Fitting a minibinder to the helical surface of a UPF0122 protein

This site on the UPF0122 protein H8S62_02485, from Eubacteriales, mixes aromatic and aliphatic side chains with acidic and basic ones. A partner must displace water from the nonpolar groups while leaving nearby charges either solvated or paired. Here a 66-residue helical minibinder is altered against it, and each mutant is compared with the baseline, the best design up to that point. Every structure and binding outcome described is computed, and none comes from a measurement.

The target sequence is MKNQAFRMALLFDFYGDMLTDRQKEFFDLYYNEDLSLSEIAENYGITRQGVRDVIVRAEGIMQELEDKTGIIRRFQRMQEQFSDIERAADGILAINSEHSYDSDIETLATEIKDAVSLMKQE

The starting binder is IEELRRRIERMKARAYRLLGQVNAAEAAGDVDRTAALLKMLGDTLFDTPFAKRKLRRLVREAEANS

Predicted structure:
């Protein structure tokens, strides 16, 4: 599912270093490289169930860390704040264009949007 | 590049140490210590993806110059 894959990518970005090398490798191949459980099993000479067990364990570890630390929720809240700032700057631009246009106001609001855009690309 | 790689390794090592300390504090029932350690662990883990993204940019620039 698209939302599940996106969530797993976020978990891996923040918590992947807390996994064993095998867990990290299988998780990355499955979720980021889109290999099937069978393909991973074949490449590593183990059973499909063995691969699945490693991946499920990795997911559990990362989810437990998120339950305890909440850093993905913190990151998502930060992104929402950035979007709110962009919306406010867009509102300033709209008001400026509808009333007594001031090129300095346009420049400042545009600089705010540019700064936030760089922060969101983080 | 090499300095950033070492910094990322230090962040990973710090995260491992903090997790061990969290587990020990939880087992001891030390609620205040557990909360403080979880905050420190979260801050370290939060910073790691940004450091890794910077490293990837620097490596890509070096490959473009080779």
């Amino acid at each position: 599912m698209k939302n599940q894959a996106f969530r797993m990518a976020l978990l891996f970005d923040f918590y992947g270093d807390m996994l064993t090398d095998r867990q990290k490798e299988f998780f990355d191949l499955y979720y980021n490289e889109d290999l099937s459980l069978s393909e991973i099993a074949e490449n590593y000479g183990i059973t499909r169930q063995g691969v699945r067990d490693v991946i499920v364990r990795a997911e559990g570890i990362m989810q437990e860390l998120e339950d305890k630390t909440g850093i993905i929720r913190r990151f998502q809240r930060m992104q929402e704040q950035f979007s709110d700032i962009e919306r406010a700057a867009d509102g300033i631009l709209a008001i400026n264009s509808e009333h007594s246009y001031d090129s300095d106001i346009e420049t400042l609001a545009t600089e705010i949007k540019d700064a936030v855009s760089l922060m969101k690309q983080e | 590049i090499e300095e950033l790689r070492r910094r990322i390794e230090r962040m990973k090592a710090r995260a491992y140490r903090l997790l061990g300390q969290v587990n020990a504090a939880e087992a001891a029932g030390d609620v205040d210590r557990t909360a403080a350690l979880l905050k420190m662990l979260g801050d370290t883990l939060f910073d790691t993806p940004f450091a890794k993204r910077k490293l990837r940019r620097l490596v890509r620039e070096a490959e473009a110059n080779s």

Residues 12 to 26 of the binder's interface lie on its first helix, and residues 38 to 53 on its second. All changes are made in the binder.

The first mutant, L45S with R53M, is predicted to bind far more weakly than the baseline. L45 originally rests against the target's Y15 and M18, while R53 hydrogen-bonds to the backbone of the target's terminal E122. Serine offers little nonpolar surface and methionine cannot donate that bond. Either loss could matter, and the mutant has no reliable placement on the target.

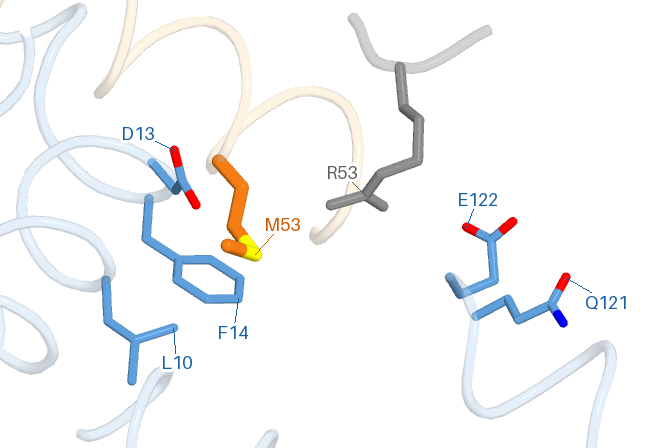
R53M, laid onto the earlier pose near target F14, Q121 and E122, with the old side chain gray, the new one orange and target residues blue. Only one of the repeated predictions is pictured each time, with dashes for its possible hydrogen bonds; the text goes by what most predictions agree on, which may be fewer bonds.

With D43E and F46L, computed affinity declines steeply. In the baseline, D43 forms a salt bridge with target R74, and F46 nestles among target F14, I71, R74, F75 and M78. The complex becomes too uncertain to inspect, but leucine may underfill that space, and the longer acid may shift the ion pair.

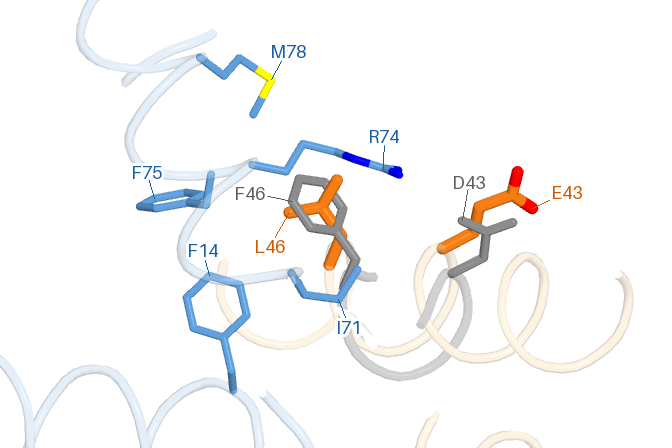
F46L and D43E beside target F14, I71, R74, F75 and M78.

As far as predicted binding goes, V31P with P49F is highly beneficial. Position 31, in the second helix, makes no lasting target contact as either residue. F49 keeps the proline's contacts with target D13 and F14 and also reaches F75. Nearby, L45 gains target I71 as F46 gives it up, and F50 gains target M78. The added aromatic surface is the likelier cause, although the changes are not tested separately. Both pass into the baseline.

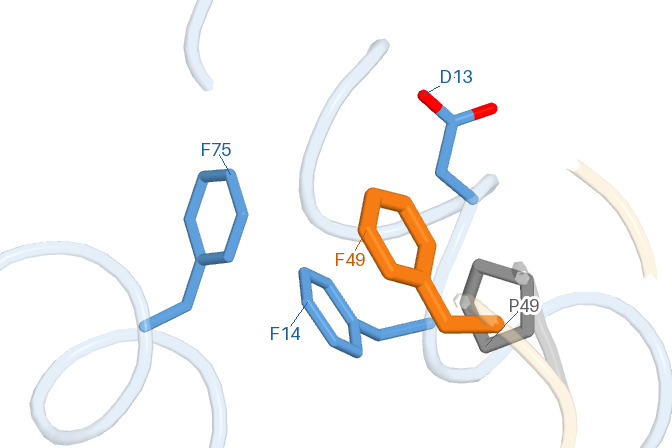
P49F beside target D13, F14 and F75.

Owing to L45Y, F46N, F49T and F50Y, the modelled complex weakens greatly. These positions cover the target's nonpolar patch, from Y15 and M18 across to F75 and M78. Two rings give way to small polar groups, and hydroxyls appear at the other two positions. No clear binding mode emerges, plausibly because polar groups are costly to bury here.

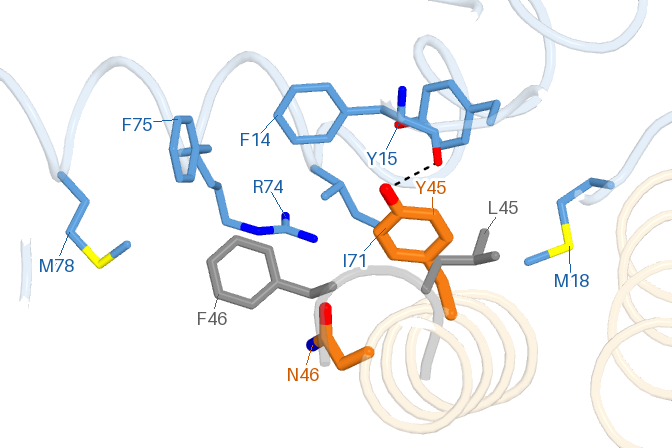
L45Y and F46N beside target Y15, M18, R74 and F75.

The combination A15P, E26L, L45I and F46L is expected to weaken the interaction severely, and its orientation on the target is unresolved. Proline may distort the first helix where A15 meets target M18, and leucine cannot replace the salt bridge from E26 to target K68. The changes at 45 and 46 stay hydrophobic but alter the shapes presented to the patch.

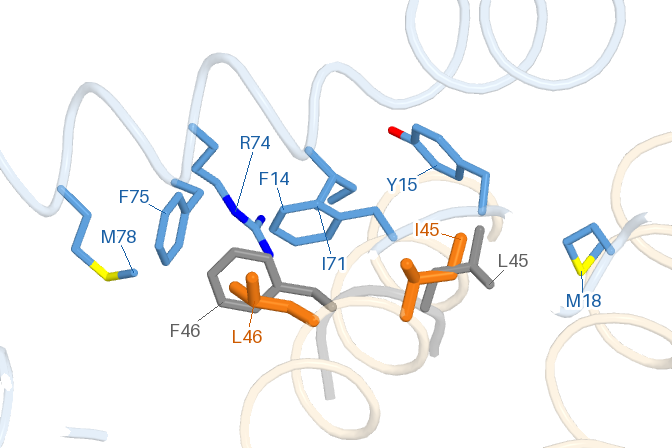
F46L and L45I beside target Y15, M18, I71 and F75.

A mutant carrying A15V, E26I, L38M and R53A is likewise predicted to bind much more weakly. It enlarges the residue against target M18, alters both residues contacting target K68, and removes arginine's hydrogen bonds to the backbone of target Q121 and E122. Without a trustworthy structure, these effects cannot be separated.

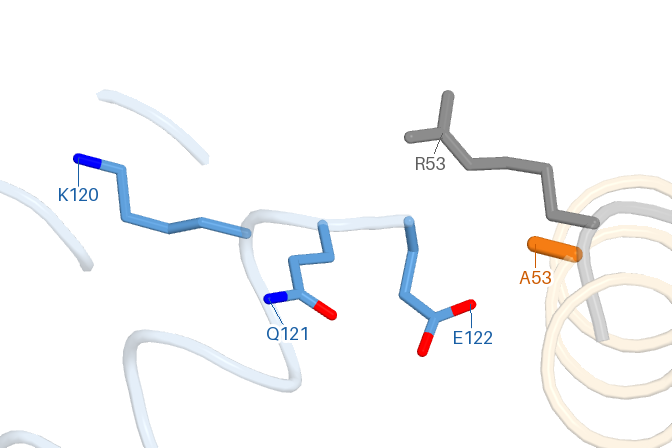
R53A beside target K120, Q121 and E122.

In silico, the affinity of the L19M, L41R, F49N and K52L mutant falls sharply, and no dependable arrangement is found. In the baseline, L19 touches target M18 and L41 only grazes target L65, where arginine would bring a charge. Losing the F49 ring and the salt bridge from K52 to target D17 may also contribute.

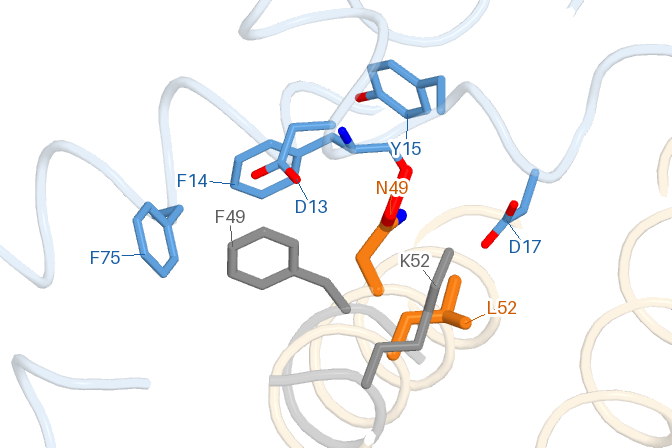
F49N and K52L beside target D13, F14, D17 and F75.

For predicted binding, F50L with K52N is detrimental, though less drastically. F50 lies against target F75, M78 and E122, whereas leucine merely brushes E122. N52 still reaches target D17, but with a hydrogen bond in place of a salt bridge. F46 regains target I71, which apparently does not compensate.

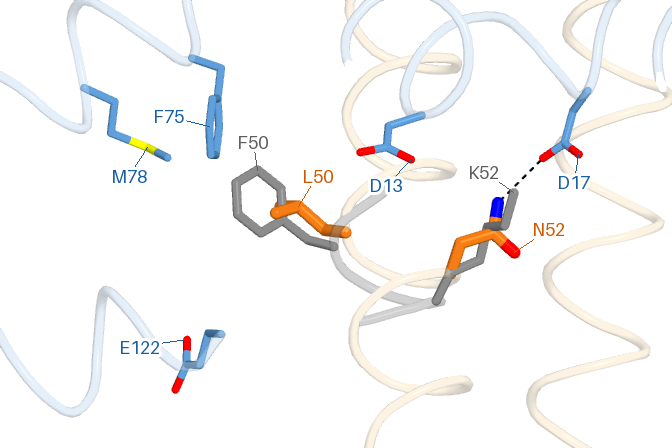
F50L and K52N beside target D17, F75, M78 and E122.

With F46Y and R53Q, the modelled complex stays about as strong as before. Tyrosine keeps target R74 and F75 and exchanges M78 for F14. Glutamine still touches target E122 but loses the backbone hydrogen bonds. Unless the changes offset each other, position 46 accepts another aromatic ring and those bonds are dispensable. The baseline is retained.

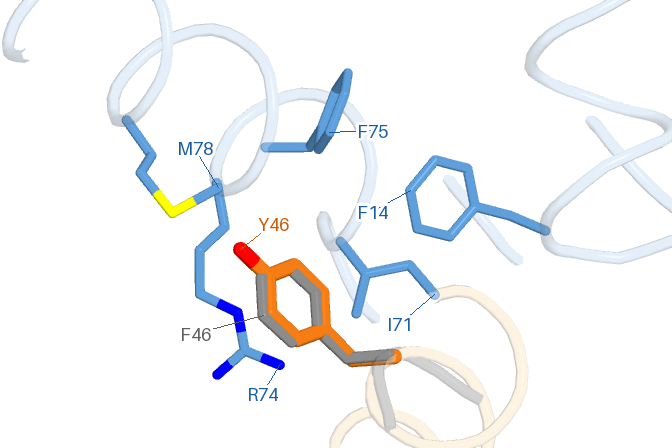
F46Y beside target F14, R74, F75 and M78.

Together, L38F, F49L, K52Y and R53H greatly weaken the predicted interaction. Rings replace the residues that meet target K68, D17 and E122, while the ring against target F14 and F75 is removed. The mutant cannot be placed with confidence, which suggests that aromatic bulk helps only in particular places.

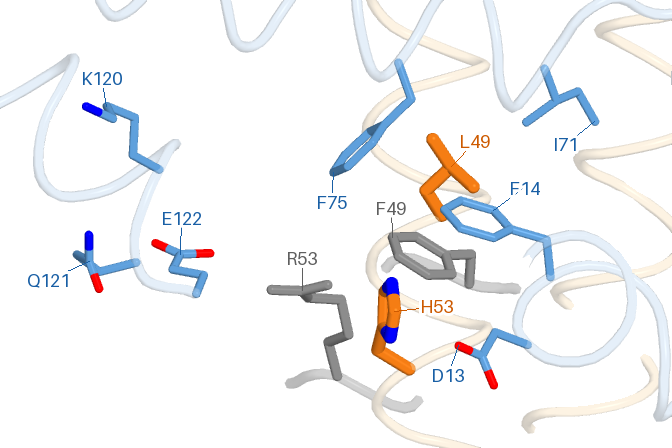
F49L and R53H beside target F14, F75, Q121 and E122.

The L38N and F50H mutant is computed to bind far more weakly. N38 still touches target K68. H50 keeps target F75 and hydrogen-bonds to the E122 backbone, but loses M78. Elsewhere L41 gains target T69 and L45 loses target I71. The new bond seems a poor exchange for nonpolar burial at the two altered positions.

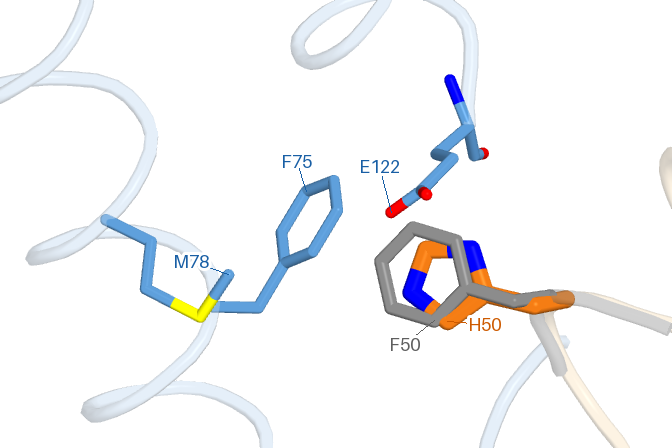
F50H beside target F75, M78 and E122.

With M40Q and K54R, computed affinity is on par with the baseline. Neither second-helix position holds a steady target contact before or after, which fits the result. L41 picks up target T69 without evident benefit, and the changes are not kept.

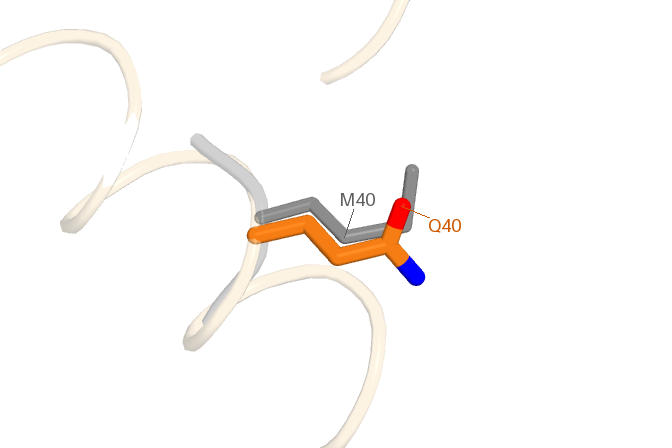
M40Q, with no target residue near enough to be drawn.

The set Y16R, L19Y, L38V and F46W is beneficial for predicted binding. Y16 had come to touch target M18 only lightly, whereas R16 lies against it and hydrogen-bonds to the target's D17 backbone. Y19 extends from target M18 to L65, and V38 adds target T69 to K68. W46 meets target R74, F75 and M78, as phenylalanine did, with a larger ring system. L41 also gains T69, while E26 comes near the like-charged target E64. Broader coverage may explain the gain, but no single change can be credited. All four enter the baseline.

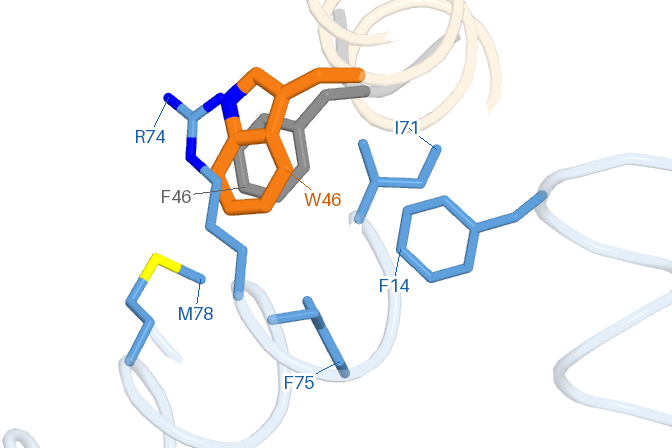
F46W beside target R74, F75 and M78.

Owing to E26M and L45R, the modelled complex weakens markedly. M26 avoids the repulsion from target E64 but trades its salt bridge with target K68 for simple contact, which binder V22 now makes too. R45 keeps target Y15 and M18, loses I71, and gains a salt bridge with D17 and a hydrogen bond to the F14 backbone. These polar gains probably fail to repay the cost of drawing a charge into the nonpolar patch.

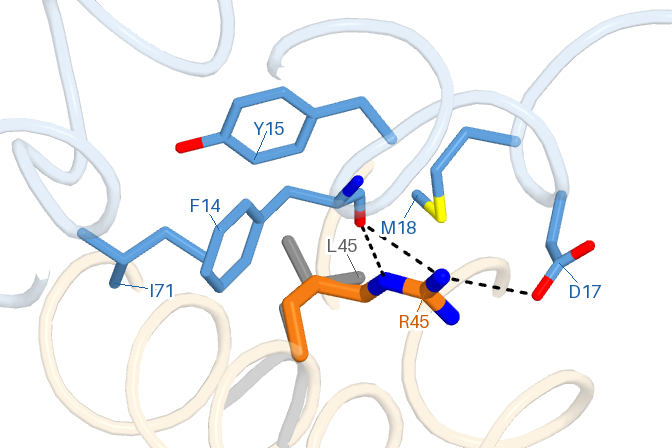
L45R beside target F14, Y15, D17, M18 and I71.

The pair L45D and W46E is expected to weaken the interaction greatly, and yields no credible docked structure. Two carboxylates replace the side chains covering target Y15, M18, I71, F75 and M78. Even with target R74 nearby, stripping water from them is likely to be expensive.

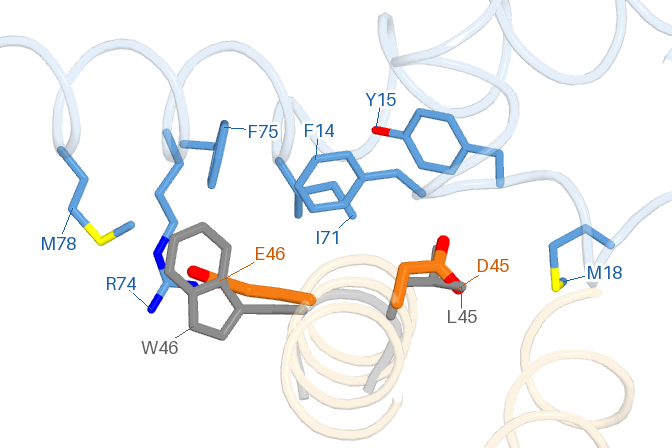
W46E and L45D, laid onto the earlier pose near target Y15, M18, R74 and F75.

The mutant with F49E, F50Q, K52R and R53K is predicted to bind far more weakly. E49 loses target F75 and puts its charge beside target D13, while Q50 leaves F75 and M78 and scarcely reaches E122. K53 loses the hydrogen bonds to the target's terminal backbone. R52 preserves the salt bridge with target D17 and adds a bond to the D13 backbone, and W46 gains target F14, but these seem insufficient to replace two aromatic rings.

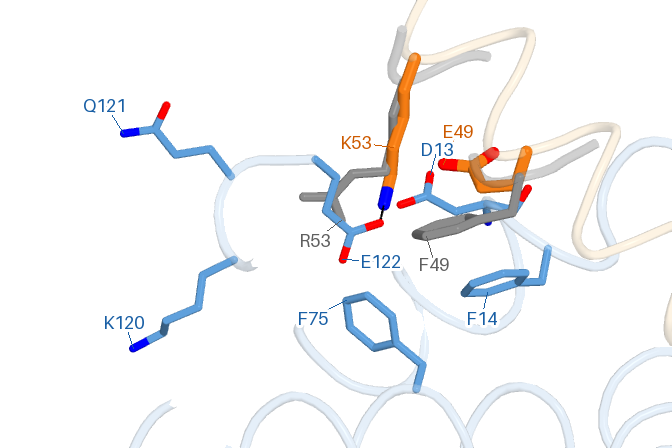
F49E and R53K beside target D13, F14, F75 and E122.

The best design overall carries Y16R, L19Y, V31P, L38V, F46W and P49F. It is predicted to bind far better than the starting binder, with a confidently modelled interface.

Its sequence is IEELRRRIERMKARARRLYGQVNAAEAAGDPDRTAALVKMLGDTLWDTFFAKRKLRRLVREAEANS

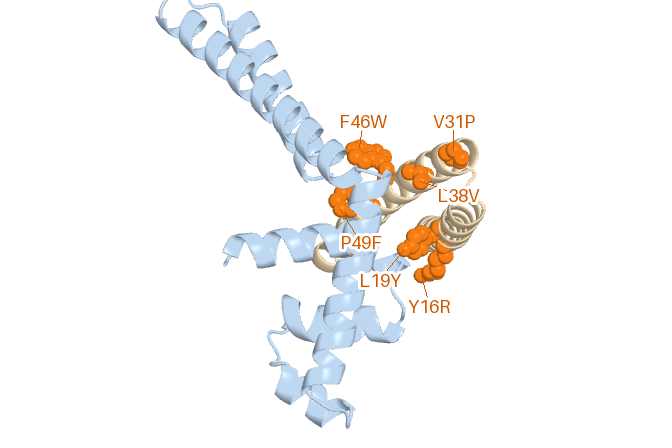
The final complex, with the target pale blue, the binder pale orange and side chains that differ from the start as orange spheres.

The predictions favor a hydrophobic core on the binder's second helix. It has leucine at 45 against target Y15, M18 and I71, an aromatic ring at 46 against target R74, F75 and M78, and phenylalanines at 49 and 50 spanning target F14, F75 and M78. Around it, the favored design covers target M18 and L65 with A15, R16 and Y19, and target K68 and T69 with V38 and L41. At the rim, binder K12 and K52 pair with target D17, E26 with target K68, and D43 with target R74, while position 53 appears to accept glutamine as well as arginine.

Since the changes all come in groups, these individual preferences remain inferences. The most consistent is to avoid charged or small polar residues at 45, 46, 49 and 50, even when they add a hydrogen bond or salt bridge, and to avoid trading the core's aromatic rings for leucine.